# Swapping side chains on a minibinder for an NTF2 family protein

The target is a bacterial nuclear transport factor 2 (NTF2) family protein: MGVNKEEISKTIIELEKSFNERWSVGDNTGYLDAFADEVSYFDPILERLVVGRDNVIAWINSIYKNPHIVRSDYLNPQVHVSDEGTFAVLAYNLHTFVLDGNGDEKQLRAWNACHGYRLIGDQWRIAHSHWAFSQTVTERVAS

The starting design is a 73-residue minibinder: MEEVRKNVIEIRWGIMAGFEDLEGLRRHGEKILALVEDPDFKEAVRRFIEAVDEASERRSIKYLQEIMRNLDK

A model of the two together, with the target as the first chain:
Amino acid sequence: MGVNKEEISKTIIELEKSFNERWSVGDNTGYLDAFADEVSYFDPILERLVVGRDNVIAWINSIYKNPHIVRSDYLNPQVHVSDEGTFAVLAYNLHTFVLDGNGDEKQLRAWNACHGYRLIGDQWRIAHSHWAFSQTVTERVAS
Amino acid sequence: MEEVRKNVIEIRWGIMAGFEDLEGLRRHGEKILALVEDPDFKEAVRRFIEAVDEASERRSIKYLQEIMRNLDK
Repeated sequence: MGVNKEEISKTIIELEKSFNERWSVGDNTGYLDAFADEVSYFDPILERLVVGRDNVIAWINSIYKNPHIVRSDYLNPQVHVSDEGTFAVLAYNLHTFVLDGNGDEKQLRAWNACHGYRLIGDQWRIAHSHWAFSQTVTERVAS
Repeated sequence: MEEVRKNVIEIRWGIMAGFEDLEGLRRHGEKILALVEDPDFKEAVRRFIEAVDEASERRSIKYLQEIMRNLDK
């Protein structure tokens, strides 16, 4: 079979969505199980890159608590698939929403996300994961 | 030191949860401040608390990074 980049793109987007849906309700194991052994990882708390599956899992477990996310909006996902169909970069914006004390939806976060997926043994594994806050972070300027 | 690490984890969670429970973030900072002895570590914690009081997420993360560096000593 030849490389079908459009079908790979759909697969990657659906994988990412499945991880986020589990994450939303207290289950981070979608992402954790998907990390490649050599994964590298950034988020907004990290000053420096975290490398290696065990190190990334330990870090994520130190920042993860059930966020009770009730809705996620995926904005303009783009997937760039290698010619060989064995690597893909997914980039998108993620807006997440929770319920406030009155039961109304309130935006929790706006993210810039960029992830590298590698095909290993017929499974797409996350080789790099980068989460950054979008420019909605409130700035009461440090003088 | 184990209690310090627990409070640092709570701060990480509070930031990842949207940086909205500023009183909670502040209280975790105060607990760390009461437990650490090293002057550089104390100063990083004081700066964190100030950043939280000013509702500055960027500076709060900056000083959390300094706290984490001190924790790794």

The target site has a hydrophobic patch formed by I45, W59, I63 and W111, along with polar S62 and charged E47, K65, K106 and R109. The binder meets it mainly through helices 1 and 4. All structures and outcomes here are computed predictions, not measurements. Each mutant is built on the running best, initially the starting design, and compared with it.

## E57M

Problem: What does E57M do in helix 4?

Solution: It ranks worse. Glutamate forms a salt bridge with target R109, whereas methionine rests against target F133. The nonpolar contact apparently does not repay the lost charge pair.

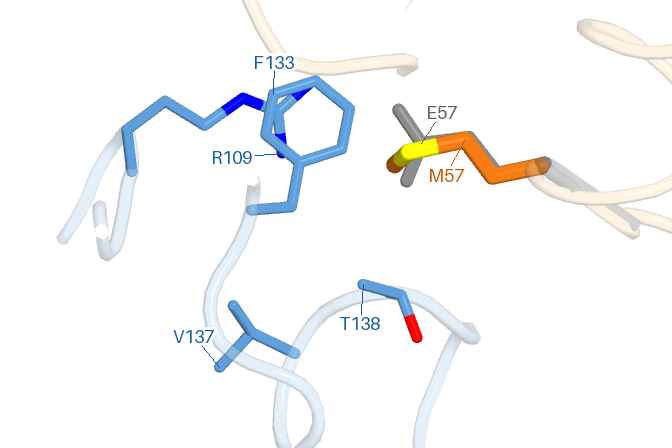
E57M, with the old side chain gray, the new one orange, and target residues including R109 and F133 blue. Throughout, dashed lines are the polar contacts of just the one model drawn; the description keeps to bonds found in a majority of the models.

## A17M

Problem: How does A17M fare in helix 1?

Solution: This mutant ranks far worse. Alanine only grazes target L108, and with methionine the binder has no reliable placement. Crowding in this version of the helix is one possible reason.

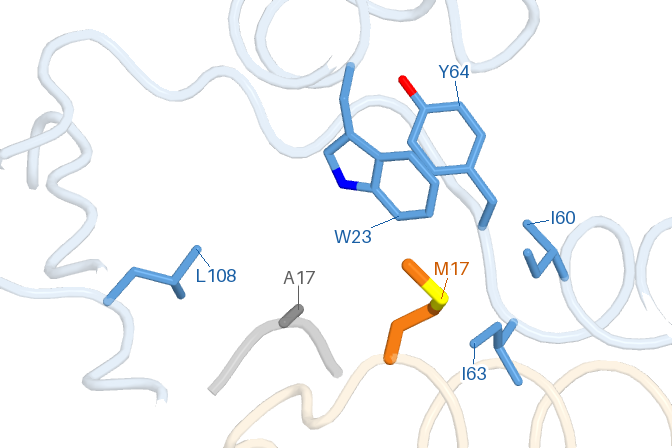
A17M overlaid on the earlier pose, near target I63, Y64 and L108.

## I9K

Problem: What follows from I9K, also in helix 1?

Solution: The swap is predicted to be very harmful. Isoleucine brushes target S62, but the mutant's position is too uncertain for contacts to explain the drop.

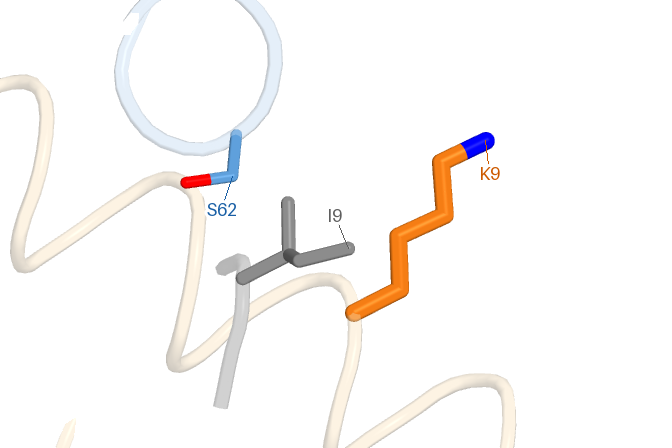
I9K overlaid on the earlier pose, beside target S62.

## D38G

Problem: How does the loop swap D38G compare?

Solution: It ranks better and becomes the running best. Neither residue keeps in contact with the target, so the interface offers no explanation.

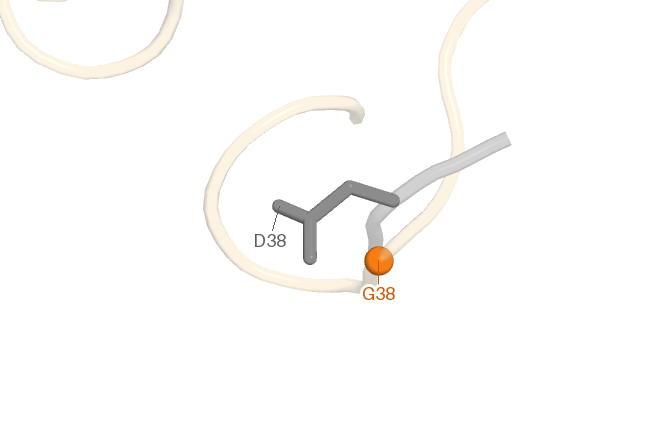
D38G, with no target residue close enough to draw.

## R12K

Problem: What does R12K change in helix 1?

Solution: R12K is predicted to be helpful and is carried forward. Both side chains lie against target W59 and I63 and hydrogen-bond to S62, while lysine trades packing against target I45 for S62. Its slimmer tip may suit this spot better than arginine's broad one.

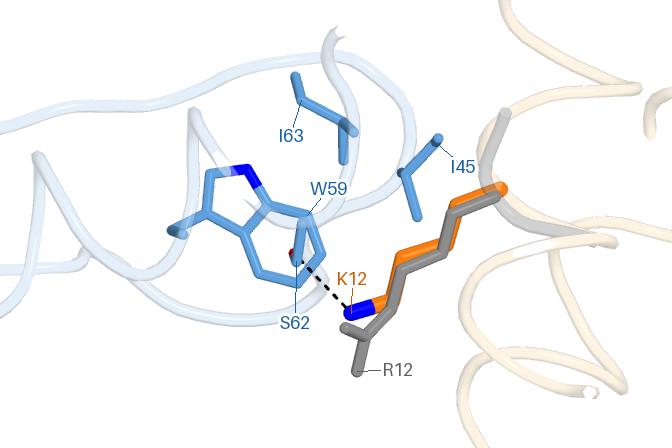
R12K among target I45, W59, S62 and I63.

## M16L/G18M/S56K/R58H

Problem: How does M16L/G18M/S56K/R58H fare?

Solution: It ranks far worse, with no dependable pose. Beforehand, binder M16 sits against target I45, I63 and W111, and binder S56 hydrogen-bonds to target E139, while G18 and R58 only skim the target. Disturbing either firm contact could matter, but no swap is isolated.

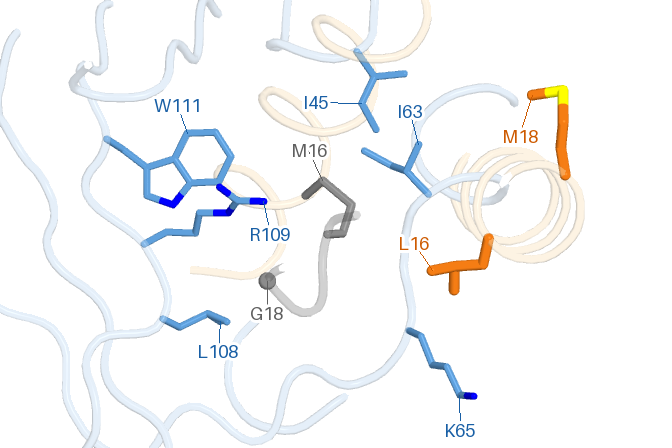
M16L/G18M overlaid on the earlier pose, near target I45, I63, R109 and W111.

## A55G

Problem: What comes of A55G in a binder loop?

Solution: It is predicted to be harmless, ranking about the same, and is not kept. Alanine has no lasting contact, while glycine makes a backbone-to-backbone hydrogen bond with target R140. Binder I61 also meets target I45, without net benefit.

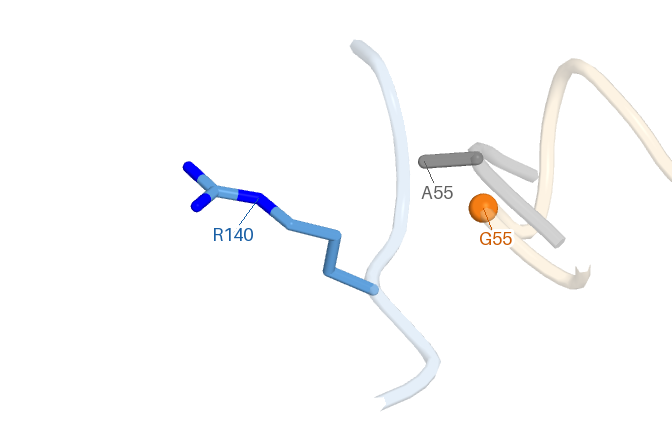
A55G beside target R140.

## I15Y/M16R/R59E/I61V

Problem: Where does I15Y/M16R/R59E/I61V rank?

Solution: It ranks far worse. Binder Y15 keeps isoleucine's contacts, E59 stays uninvolved, and V61 leans on target I45. Binder R16 gains a salt bridge with target D43 but loses methionine's packing against I45 and W111. Charge in this hydrophobic patch is a plausible, unproven cause.

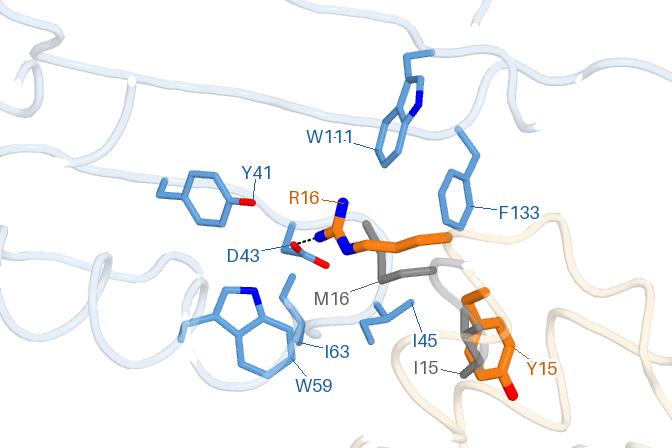
I15Y/M16R near target D43, I45, I63 and W111.

## I9K/E10D/A17M/A55G

Problem: What happens with I9K/E10D/A17M/A55G?

Solution: The combination ranks better and becomes the running best. The old residues make little or no contact. Now binder K9 hydrogen-bonds to the backbone of target N61 and lies along S62, I63 and K65. Binder D10 forms a salt bridge with target K65, and binder M17 reaches target P67 and L108, while G55 only brushes the target.

I9K and A17M each rank far worse alone on the starting design, so context matters. D10 or the previously adopted K12 may help seat the helix, but no single swap can take the credit.

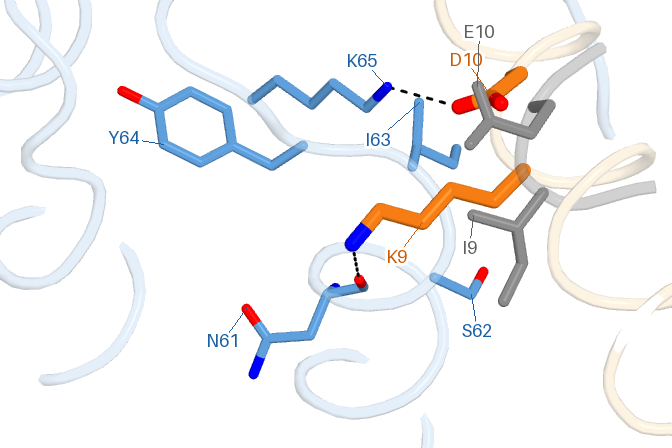
I9K/E10D beside target N61, S62, I63, Y64 and K65.

## K9R/E20N/D53G/L64M

Problem: How does K9R/E20N/D53G/L64M compare?

Solution: This set is predicted to be harmful. K9R moves a hydrogen bond from the backbone of target N61 to that of Y64, and E20N removes the salt bridge with target K106. D53G gives up a faint contact. Together, these changes may outweigh binder M64's closer fit against target I45.

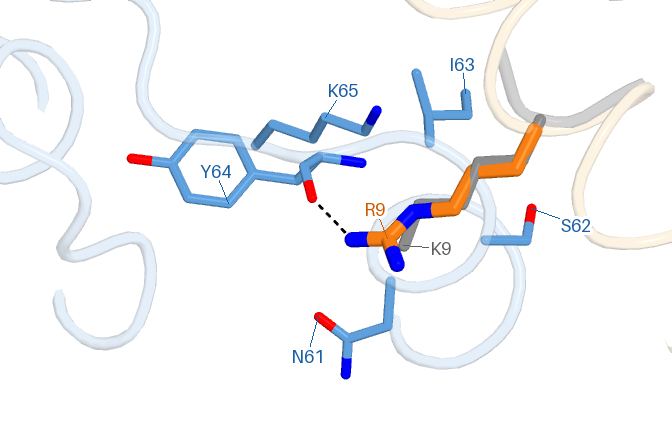
K9R near target N61, Y64 and K65.

## L22F/E57K/L64V/Q65R

Problem: What does L22F/E57K/L64V/Q65R do?

Solution: The mutant ranks far worse. Binder positions 22 and 64 remain marginal, and R65 adds a hydrogen bond to the backbone of target P44. However, E57K breaks the salt bridge with target R109, and binder M16 loses target W111. The charge reversal is a reasonable suspect given E57M, though it is not tested alone.

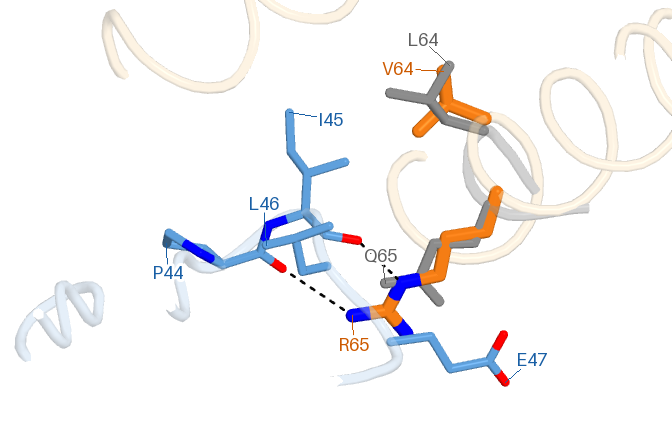
L64V/Q65R beside target P44, I45, L46 and E47.

## K12R

Problem: How does K12R fare in the current helix 1?

Solution: Restoring arginine is predicted to be very harmful. Its own contacts match lysine's, but binder K9 stops packing against target I63 and K65. The bulkier group may unsettle its neighbor, which fits the earlier preference for lysine.

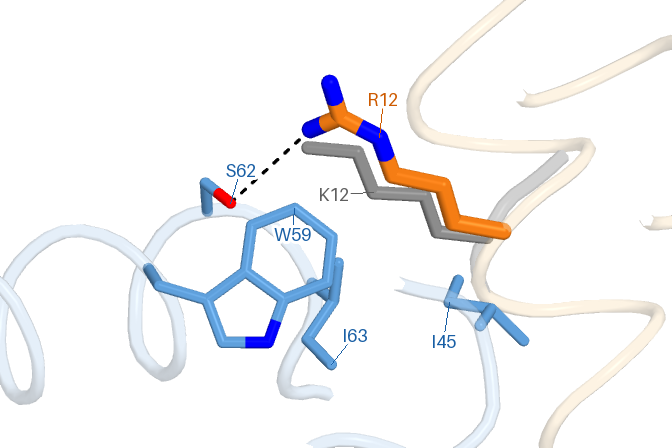
K12R among target I45, W59, S62 and I63.

## K12R/W13R/E37D/S56D

Problem: What comes of K12R/W13R/E37D/S56D?

Solution: It ranks far worse. Binder W13 covers target I63 through P67, and arginine trades much of that coverage for hydrogen bonds to the target backbone. Binder D56 meets target T138, while D37 stays out of contact. Since K12R alone also ranks far worse, the cost of W13R is unclear.

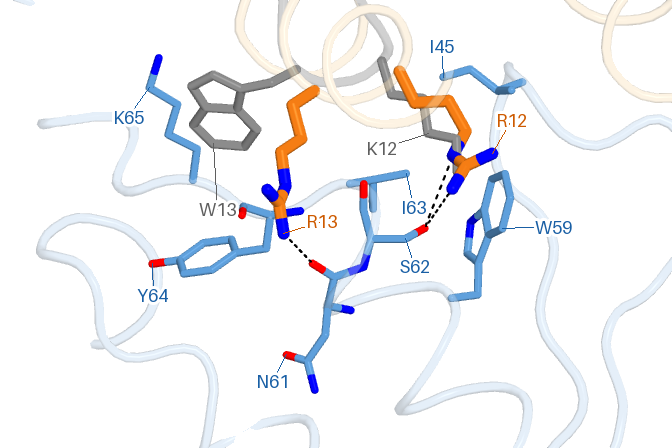
K12R/W13R near target W59, N61, I63 and Y64.

## N7H

Problem: What does N7H do in helix 1?

Solution: The swap is predicted to be harmless but no help, so the running best stands. Neither side chain steadily engages the target.

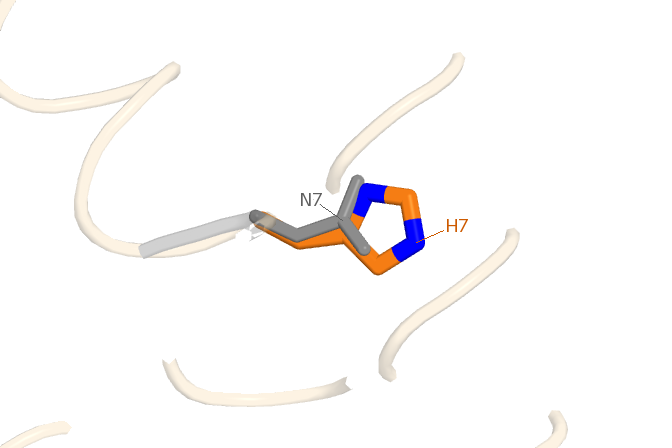
N7H, with no target residue within drawing range.

## F19N

Problem: Where does the loop swap F19N rank?

Solution: F19N ranks worse. Phenylalanine grazes target R109, whereas asparagine settles against target L108. Other contacts form too, although binder K9 loses target K65. These mixed changes do not clearly explain the result.

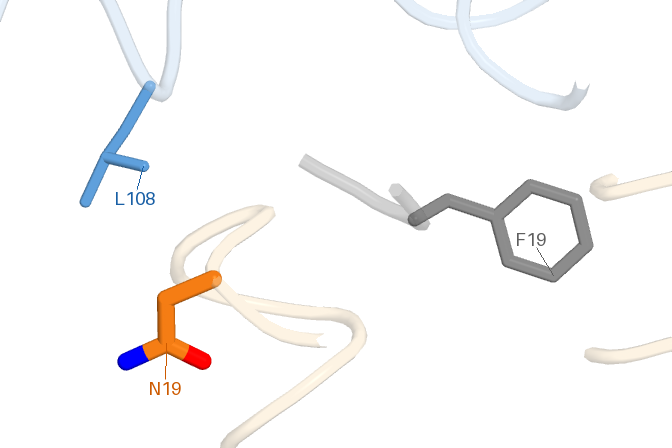
F19N beside target L108, with the old binder overlaid on the new pose.

## M16L/M17W/G18Q/F19H

Problem: What happens with M16L/M17W/G18Q/F19H?

Solution: The set is predicted to be harmful. Binder L16 still covers the hydrophobic patch, W17 shifts to target W23, I69 and T96, and binder Q18 meets target R109, with H19 uninvolved. Meanwhile, binder E20 loses target K106, and binder W13 loses target I63. The new packing may come at the expense of more useful contacts.

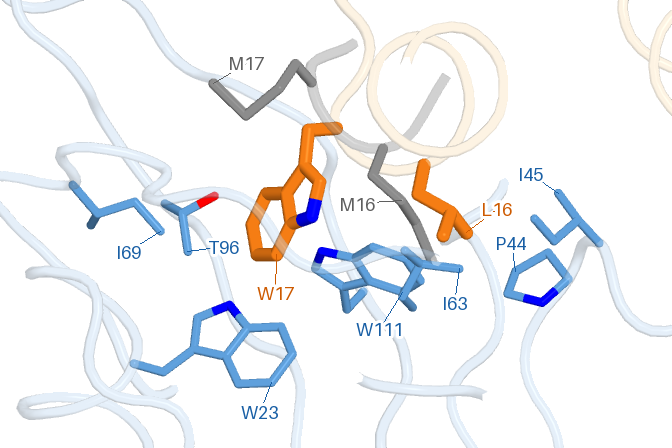
M16L/M17W near target W23, I45, I69, T96 and W111.

## K12R/I15Y/M16K/G18N

Problem: How does K12R/I15Y/M16K/G18N compare?

Solution: It ranks far worse and cannot be placed with confidence. K12R could be enough to account for this, and M16K adds charge where methionine meets target I45, I63 and W111. The individual effects cannot be separated.

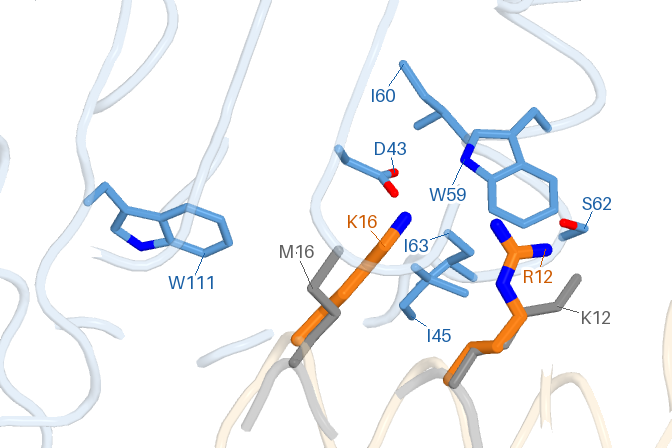
K12R/M16K overlaid on the earlier pose, near target I45, W59, I63 and W111.

## E54W

Problem: What follows from E54W in helix 3?

Solution: It ranks about the same and is not adopted. Glutamate skims target E139 and R140, while tryptophan rests on target A142, a peripheral contact that seems to add little.

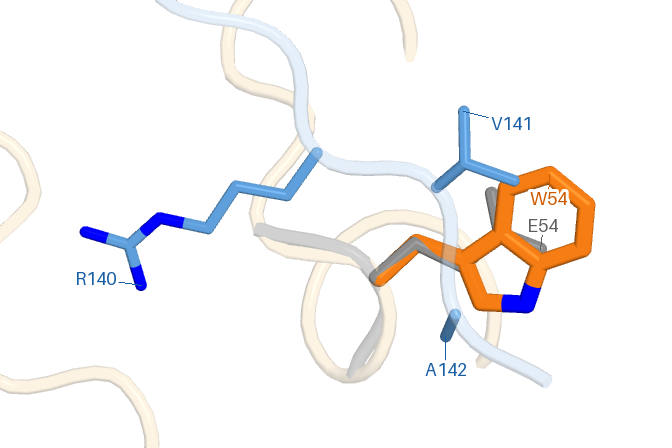
E54W beside target R140, V141 and A142.

## What this target wants from a binder

The overall best carries I9K/E10D/R12K/A17M/D38G/A55G, ranks far better than the start, and has a confidently predicted interface: MEEVRKNVKDIKWGIMMGFEDLEGLRRHGEKILALVEGPDFKEAVRRFIEAVDEGSERRSIKYLQEIMRNLDK

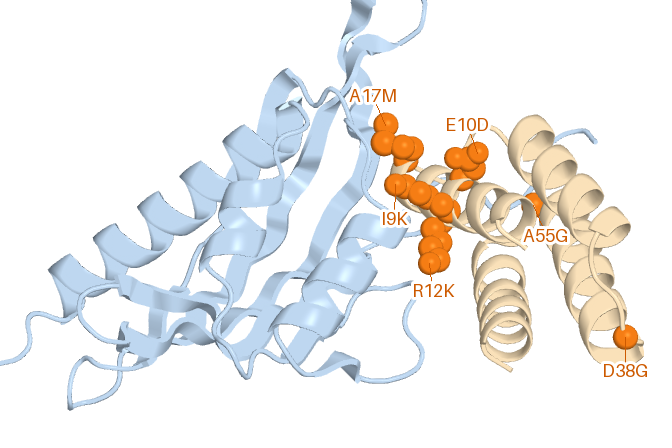
The final complex, with the target pale blue, the binder pale orange, and side chains that differ from the start as orange spheres.

The predictions favor a binder whose helix 1 carries most of the interface. Binder M16 supplies a nonpolar side chain for target I45, I63 and W111, and binder W13 spreads an aromatic ring along target I63 through P67. Lysine at binder position 12 is the clearest preference, outranking arginine in both directions of the swap. Binder K9, D10 and M17 are favored in combination, offering a hydrogen bond, a salt bridge and nonpolar packing.

Around this core, the predictions favor complementary charges: binder D10, E20 and E57 pair with target K65, K106 and R109, and binder R69 with target E47. Binder I15 and Q65 add hydrogen bonds involving backbone atoms, and binder M68 covers target W59. Glycine is favored at binder position 38, for reasons the contacts do not reveal.

The predictions argue against arginine at binder position 12, removing the acid at 57, and asparagine at 19. Positive charge at 16 and loss of the acid at 20 also look unfavorable, though that evidence comes only from combined swaps. Extra contacts alone do not guarantee a better rank, especially when they displace existing ones.